The target was a Roadblock/LAMTOR2 domain-containing protein from Pseudomonadaceae.

Target sequence: MTQLSAANPELFQHLQKQAQAELDELMNSLSGLSAGVIATSDGFEVAARARAGVEVSKLAAMACSISALGAMVGVESEIGQYQNVVVEADEGYVVIIDIPHPLYPMILNLVAARNEVLGQVLYLAKRAVSRVSKAS

Starting minibinder sequence: HIMSNKAKKKNAKIIVYLRRMIAANERFLELEEEDGDGSEALIEFLKALIAGLKEALAEHEAQ

This is the structural model for those sequences.
Amino acid sequence: MTQLSAANPELFQHLQKQAQAELDELMNSLSGLSAGVIATSDGFEVAARARAGVEVSKLAAMACSISALGAMVGVESEIGQYQNVVVEADEGYVVIIDIPHPLYPMILNLVAARNEVLGQVLYLAKRAVSRVSKAS
Amino acid sequence: HIMSNKAKKKNAKIIVYLRRMIAANERFLELEEEDGDGSEALIEFLKALIAGLKEALAEHEAQ
């Protein structure tokens, strides 16, 4: 449990419900997504949905570490506000997108098969992120 | 020595992200240590990474 969730448990529970709903909508819309997790920026799970046998807790922690490093690269390179990282591999993608909620900074992490079109995954994921970042 | 306003703003952002990265890797280490199939090599790597990140954080906080 994060310190933020303990300080305002009703808001955090509402955000968990909103985050789970958006994740479910993504996973329903994109059949090639094998896993999705929304986590606080320090790696604690807020929402998750995955096929059997996929361990999302380690994925969440790794994604948050990658996101923080990516953000530092953005600062050092002076290219503006960090938005996302894509890990492209032989059999798929991992997409890691910042959720800049004003009270609960989070990340969205998606694992997608190669048959998903990356542009569509990013478009739908960024839309979901926008909705979660505005939830109150 | 005195840092410029641009350098101070850059430094402040780096401090925030170093803290987040440390916290995330501490969580990853915890999960790996609790895993019955956890990797000793990964555990040692994470410990070294976290230590290095904390040293970097201390340097930025001293500025």

Every structure and every effect on binding described here was predicted by computation, and none was measured.

The first mutant carried the binder edits Lys6→Ala, Ile14→Met, Asn25→Glu and Arg27→Asp, all in helix 1. Lys6 had formed a salt bridge with target Glu78, and Ile14 had rested on target Met72, Val75 and Glu76. Asn25 had hydrogen-bonded to target Ser65, and Arg27 had lain against target Phe44. Predicted binding with these edits worsened, so the starting design remained the baseline. The mutant could not be placed reliably on the target, possibly because it lost a salt bridge and brought a charge to a neutral hydrogen-bonding site.

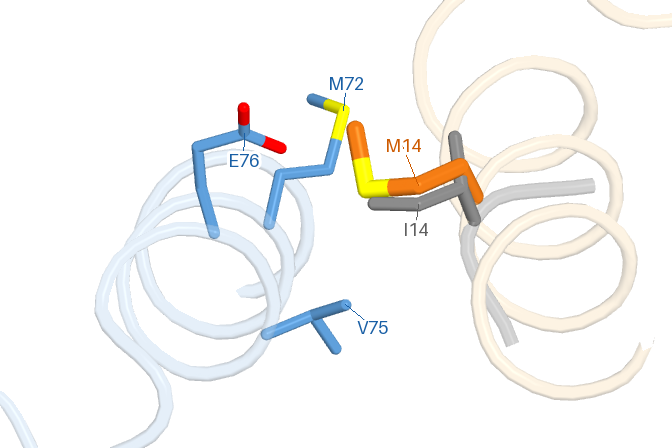
Ile14→Met beside target Met72, Val75 and Glu76, with the old side chain gray, the new one orange and target residues blue. The close-ups each come from a single predicted structure, whose polar contacts are dashed; a bond that most other predictions lack is treated as absent in the text.

The next mutant combined Lys6→Ser, Leu18→Asn, Glu32→Gly and Asp35→Glu. Lys6 had paired with target Glu78 and Leu18 had touched target Met72, while Glu32 and the loop residue Asp35 had both formed salt bridges with target Lys58. Against the baseline, modelled binding was weaker, and the edits were dropped. No dependable bound arrangement emerged. Removing charge pairs at both ends of the helix may have contributed.

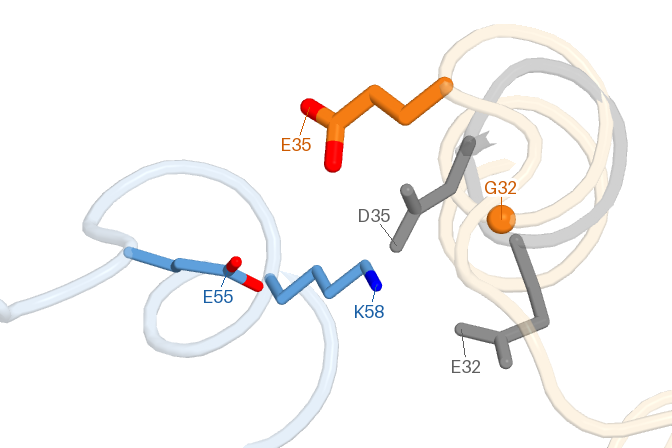
Asp35→Glu and Glu32→Gly near target Glu55 and Lys58.

Lys13→Asn, Ala24→Val, Arg27→Gly and Phe28→Tyr came together. Lys13 had touched target Val75, Ala24 target Cys64 and Ser65, Arg27 target Phe44, and Phe28 target Lys58, Ala61 and Met62. The computed effect was strongly unfavorable for binding, and the baseline stood. The new contacts were uncertain, but glycine and the branched valine both suit a helix less well than the residues they replaced.

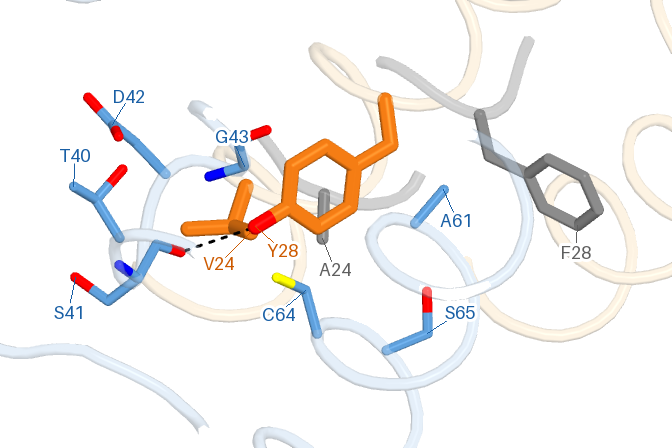
Phe28→Tyr and Ala24→Val, with target residues including Ala61, Cys64 and Ser65.

Ala24→Pro, made alone, altered the small helix 1 residue that sat against target Cys64 and Ser65. Predicted binding with proline worsened greatly, and alanine was kept. No convincing complex was found. Proline lacks the amide hydrogen needed for a helical hydrogen bond, so it probably distorted the helix where it lay close to the target.

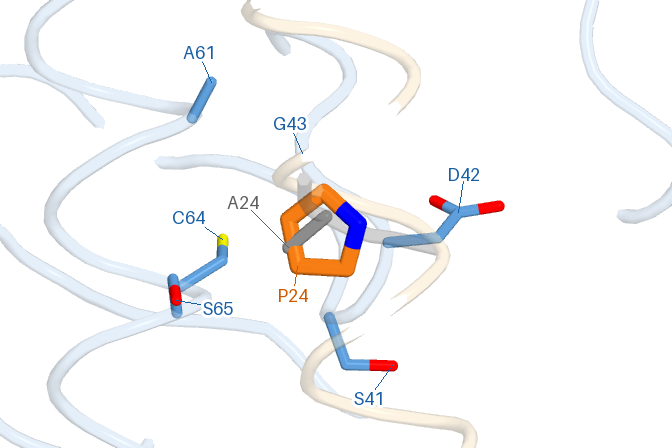
Ala24→Pro among target residues including Asp42, Cys64 and Ser65.

Leu18→Ala, Asn25→Thr and Glu32→Tyr changed the binder's partners for target Met72, Ser65 and Lys58, respectively. Relative to the baseline, binding was predicted to be weaker, and the mutant was set aside. Its position on the target was unresolved. Tyrosine could not preserve the salt bridge, and threonine may have been too short for the hydrogen bond.

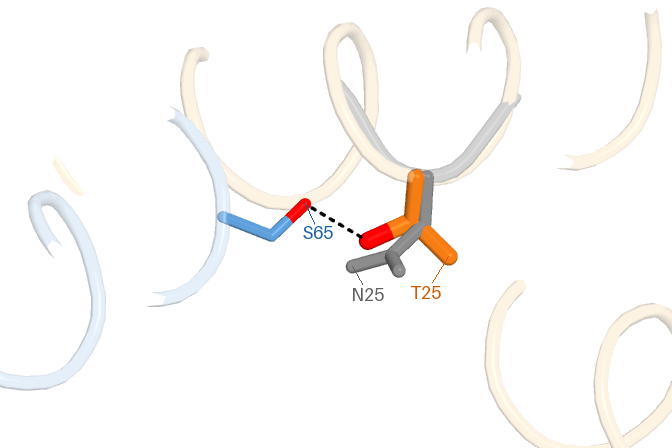
Asn25→Thr beside target Ser65.

Another mutant joined Lys10→Leu, Met21→Tyr, Arg27→Tyr and Leu31→Met. Lys10 had lain on target Val75 and formed a salt bridge with target Glu76, and Met21 had covered target Ala68, Leu69 and Met72. Arg27 had met target Phe44, and Leu31 target Ser57 and Lys58. The modelled effect on binding was highly unfavorable, leaving the baseline unchanged. Without a trustworthy structure, the loss could not be assigned to any one edit, although leucine necessarily gave up the salt bridge.

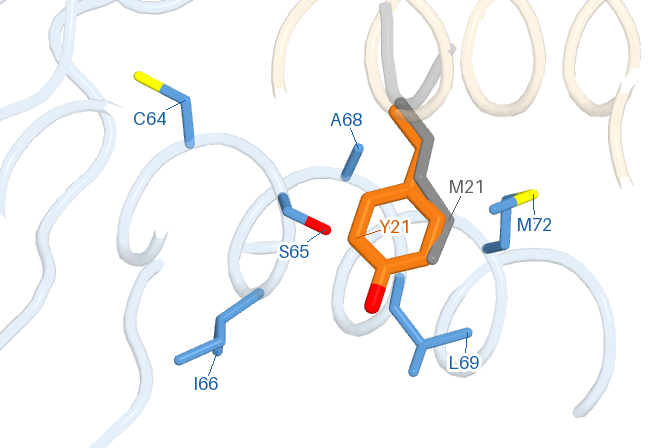
Met21→Tyr, with the mutant laid onto the baseline's pose, near target residues including Ser65, Ala68, Leu69 and Met72.

Ile14→Met was then tried by itself, at the position facing target Met72, Val75 and Glu76. Predicted binding with methionine held about level, and the baseline kept isoleucine. Methionine reached the same target residues, suggesting that this patch accepted either hydrophobic shape and that the first mutant's loss had involved its other edits.

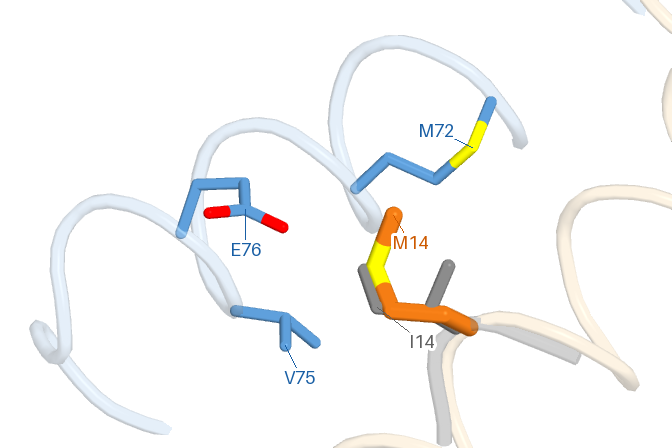
Ile14→Met against target Met72, Val75 and Glu76.

Lys6→Arg, Lys10→Glu and Leu18→His replaced the lysines paired with target Glu78 and Glu76 and the leucine on target Met72. Compared with the baseline, computed binding was far weaker, and none was retained. The bound geometry was uncertain, but the charge reversal at binder position 10 plausibly turned attraction to target Glu76 into repulsion.

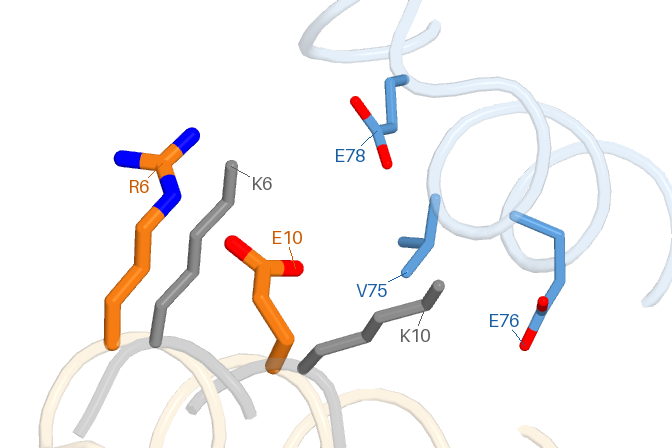
Lys10→Glu and Lys6→Arg near target Val75, Glu76 and Glu78.

Ala51→Glu fell in binder helix 2, where the alanine had made no consistent contact with the target. Its predicted effect was essentially neutral for binding, and it was not adopted. The glutamate also found no lasting partner on the target, which probably explained why the added charge mattered little.

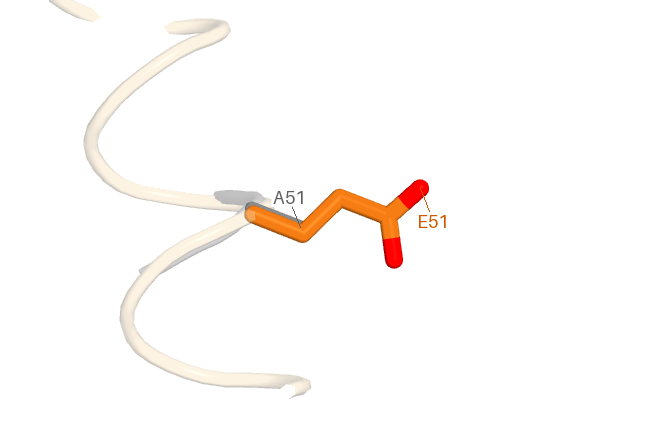
Ala51→Glu, with no target residue near enough to be drawn.

Lys13→Trp, Arg20→Ser, Ala23→Leu and Glu32→Arg followed. Lys13 had touched target Val75, Arg20 target Ser41 and Pro105, and Ala23 target Asp42, while Glu32 had paired with target Lys58. Modelled binding with this set worsened sharply, and the baseline stayed. New contacts could not be assigned. Arginine facing target Lys58 and a bulkier, nonpolar leucine beside target Asp42 were both possible liabilities.

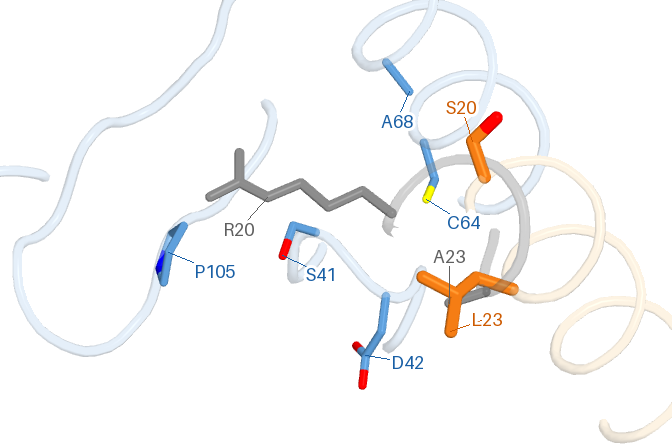
Arg20→Ser and Ala23→Leu near target residues including Ser41, Asp42 and Pro105.

Lys13→Pro, Arg20→Tyr and Leu31→Ile were spread along helix 1. Lys13 had leaned on target Val75, Arg20 on target Ser41 and Pro105, and Leu31 on target Ser57 and Lys58. Against the baseline, expected binding was much weaker, and the edits were discarded. The mutant had no well-defined placement. A proline within the contact helix was again a suspect, though here it was not tested alone.

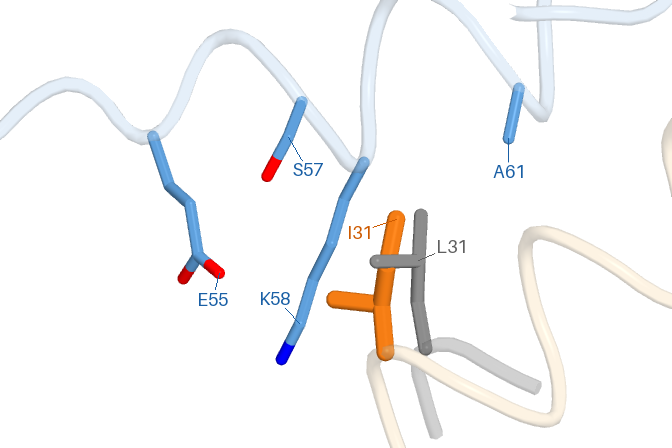
Leu31→Ile near target Glu55, Ser57, Lys58 and Ala61.

Lys6→Ile, Arg27→Ile and Asp35→Glu changed the residues that had engaged target Glu78, Phe44 and Lys58, respectively; Asp35 had also lain near the like charge of target Glu55. The computed effect was unfavorable for binding, so the starting design continued as the baseline. No reliable complex was obtained. Loss of the salt bridge at binder position 6 or of the arginine's long reach could have accounted for the decline.

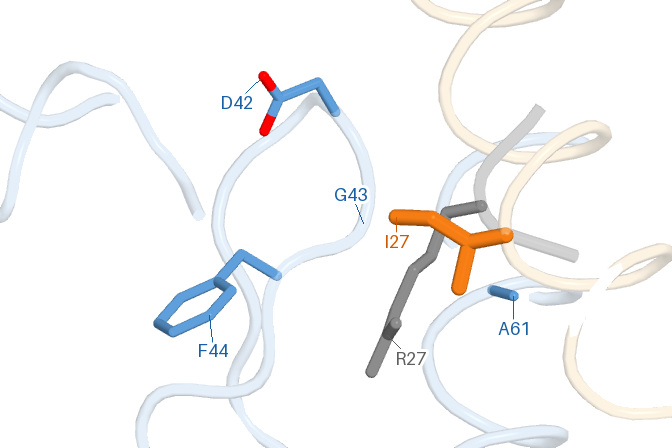
Arg27→Ile beside target Asp42, Gly43, Phe44 and Ala61.

Glu26→Gln, Phe28→Trp and Leu53→Ala made up the next mutant. Phe28 had rested on target Lys58, Ala61 and Met62, whereas Glu26 in helix 1 and Leu53 in helix 2 had made no consistent target contact. Predicted binding with these edits improved, and the mutant became the baseline. Binder Trp28 lay on target Ala61 and Met62, and the other two positions stayed out of contact. Nearby, binder Arg27 gained a contact with target Ala61, and binder Glu32 now packed against target Lys58 as well as pairing with it. The larger ring may have seated this part of the helix better, though indirect effects of the other edits could not be excluded.

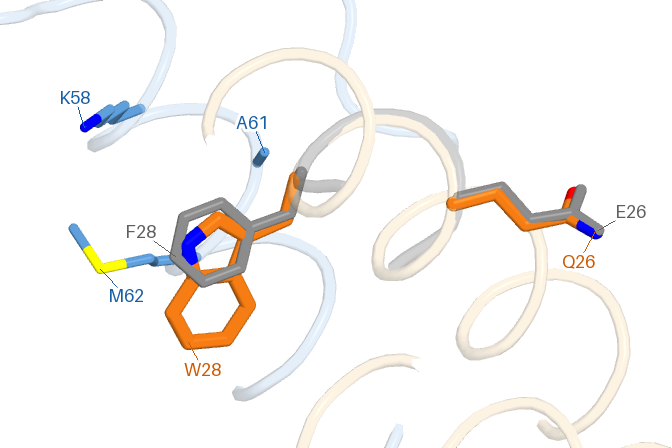
Phe28→Trp and Glu26→Gln, with target Lys58, Ala61 and Met62.

On that baseline came Ile14→His, Arg27→Glu and Glu32→Asp. Ile14 had touched target Met72 and Val75, Arg27 target Phe44 and Ala61, and Glu32 target Lys58. By comparison, modelled binding was far weaker, and the edits were dropped. The mutant's placement was unclear. Plausible costs included a polar ring on a hydrophobic patch, an acid near target Asp42 and a shorter reach toward target Lys58.

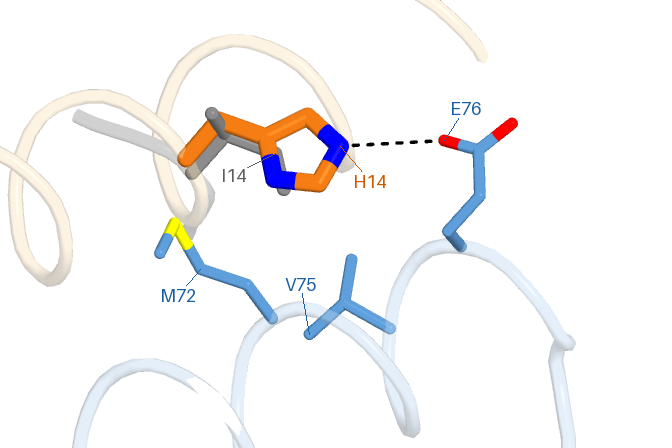
Ile14→His beside target Met72, Val75 and Glu76.

Lys13→Arg, Arg27→Lys and Glu32→Ser were tried together. Lys13 had met target Val75, Arg27 had spanned target Phe44 and Ala61, and Glu32 had paired with target Lys58. The predicted effect was strongly unfavorable for binding, and the baseline was kept. No secure bound structure emerged. Since the first two edits preserved charge, the lost salt bridge or the particular shape of arginine at position 27 may have mattered.

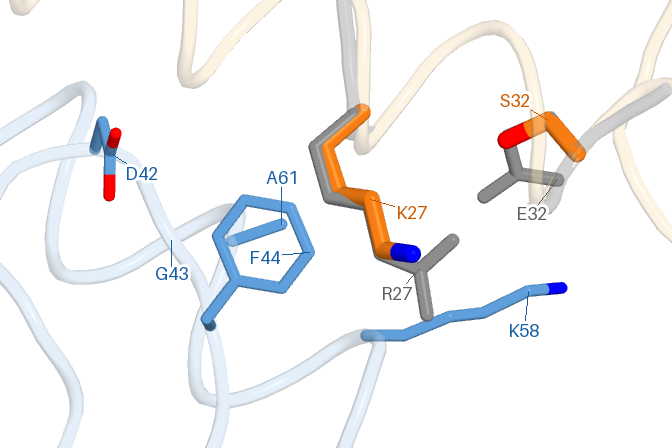
Arg27→Lys and Glu32→Ser near target residues including Phe44, Lys58 and Ala61.

Met21→Tyr was made alone, replacing a methionine that in this baseline touched target Ala68 and Met72. Computed binding with tyrosine improved, and the edit entered the baseline. The new side chain spanned target Ser65, Ala68, Leu69 and Met72, while binder Arg27 gained a contact with target Gly43. A broad ring with a polar tip probably covered this largely nonpolar surface more fully. The same edit had belonged to a much poorer mutant earlier, where its companions or the different background had presumably hidden its value.

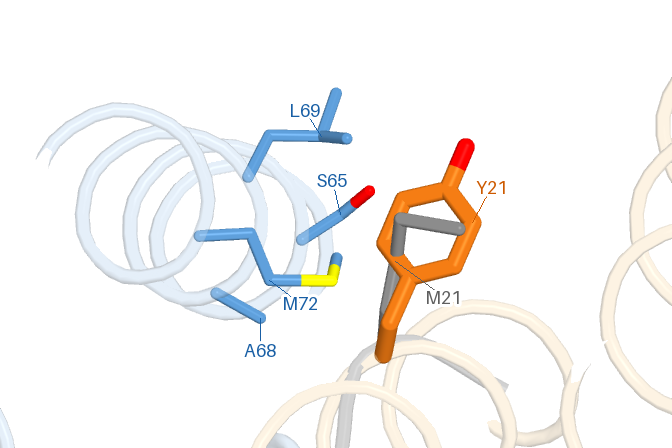
Met21→Tyr against target Ser65, Ala68, Leu69 and Met72.

Ile2→Pro, Lys13→Gln, Ile14→Met and Leu18→Asn were then combined. Ile2 had occupied a loop with no regular target contact, while Lys13 had touched target Val75, Ile14 target Met72 and Val75, and Leu18 target Met72. Against the baseline, predicted binding was stronger, and all four edits were carried forward. Gln13 and Met14 kept their predecessors' contacts, Asn18 only grazed target Met72, and Pro2 remained unengaged. These contacts did not explain the gain.

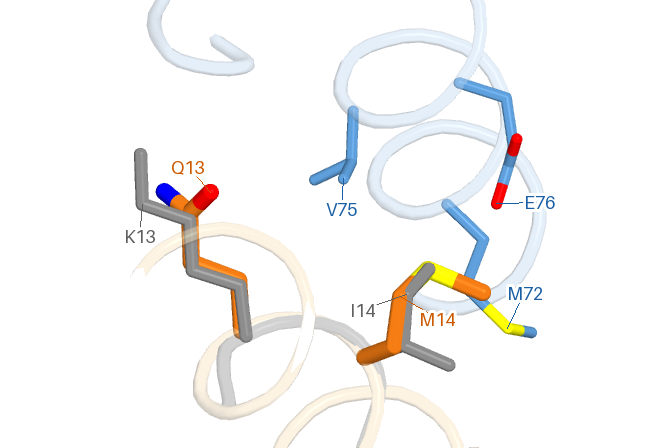
Ile14→Met and Lys13→Gln beside target Met72, Val75 and Glu76.

Lys6→Phe, Lys10→Asn, Gln13→Glu and Gly52→Ala formed another mutant. The lysines had made salt bridges with target Glu78 and Glu76, Lys10 and Gln13 had touched target Val75, and Gly52 in helix 2 had lacked a target partner. The modelled effect was unfavorable for binding, and the baseline stood. Phe6 lay against target Glu78, Asn10 and Glu13 touched target Val75, and Ala52 made no lasting contact. Both salt bridges were gone, and their loss, together with a new acid near the target's glutamates, was the likely cause.

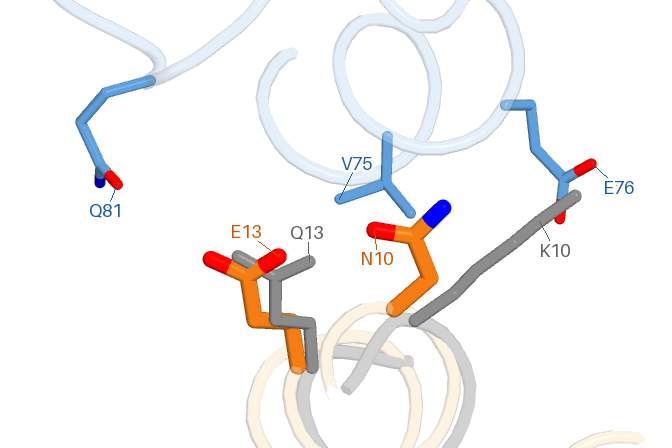
Lys10→Asn and Gln13→Glu near target Val75, Glu76 and Gln81.

The best design overall carried Ile2→Pro, Lys13→Gln, Ile14→Met, Leu18→Asn, Met21→Tyr, Glu26→Gln, Phe28→Trp and Leu53→Ala. It was predicted to bind far better than the starting design, and its interface was modelled with confidence.

Final sequence: HPMSNKAKKKNAQMIVYNRRYIAANQRWLELEEEDGDGSEALIEFLKALIAGAKEALAEHEAQ

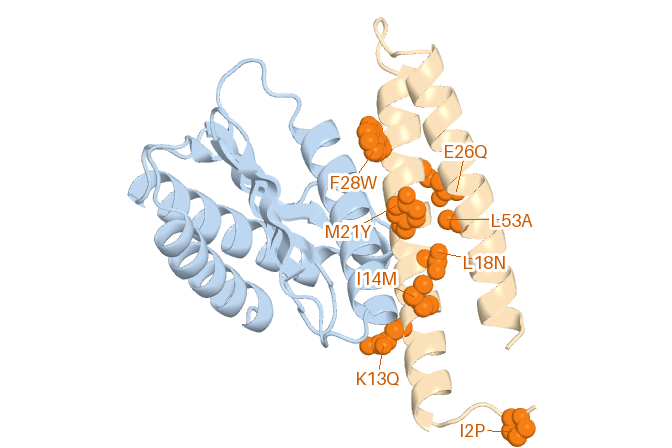
The whole final complex, with the target pale blue, the binder pale orange and side chains that differ from the start as orange spheres.

For this target, the predictions favored an unbroken binder helix with a largely nonpolar center and complementary charges at its ends. The clearest preference was for tyrosine over methionine at binder position 21, across target Ser65, Ala68, Leu69 and Met72. Tryptophan at position 28, on target Ala61, Met62 and Ser65 in the final design, was favored as part of a group of edits. Position 14 accepted isoleucine or methionine against target Met72 and Val75, beside binder Tyr17, which was never varied. The favored designs kept the small Ala24 and the hydrogen-bonding Asn25 opposite target Ser65, and Arg27 along target Phe44, whereas positions 13 and 18 could carry neutral amides.

At the ends, the predictions favored binder Lys6 and Lys10 opposite target Glu78 and Glu76, and binder Glu32 and Asp35 around target Lys58. Every mutant that altered one of these binder residues, or Arg27, lost predicted binding, although always in the company of other edits. The predictions thus argued against removing or reversing these charges, and against placing proline within the contact helix.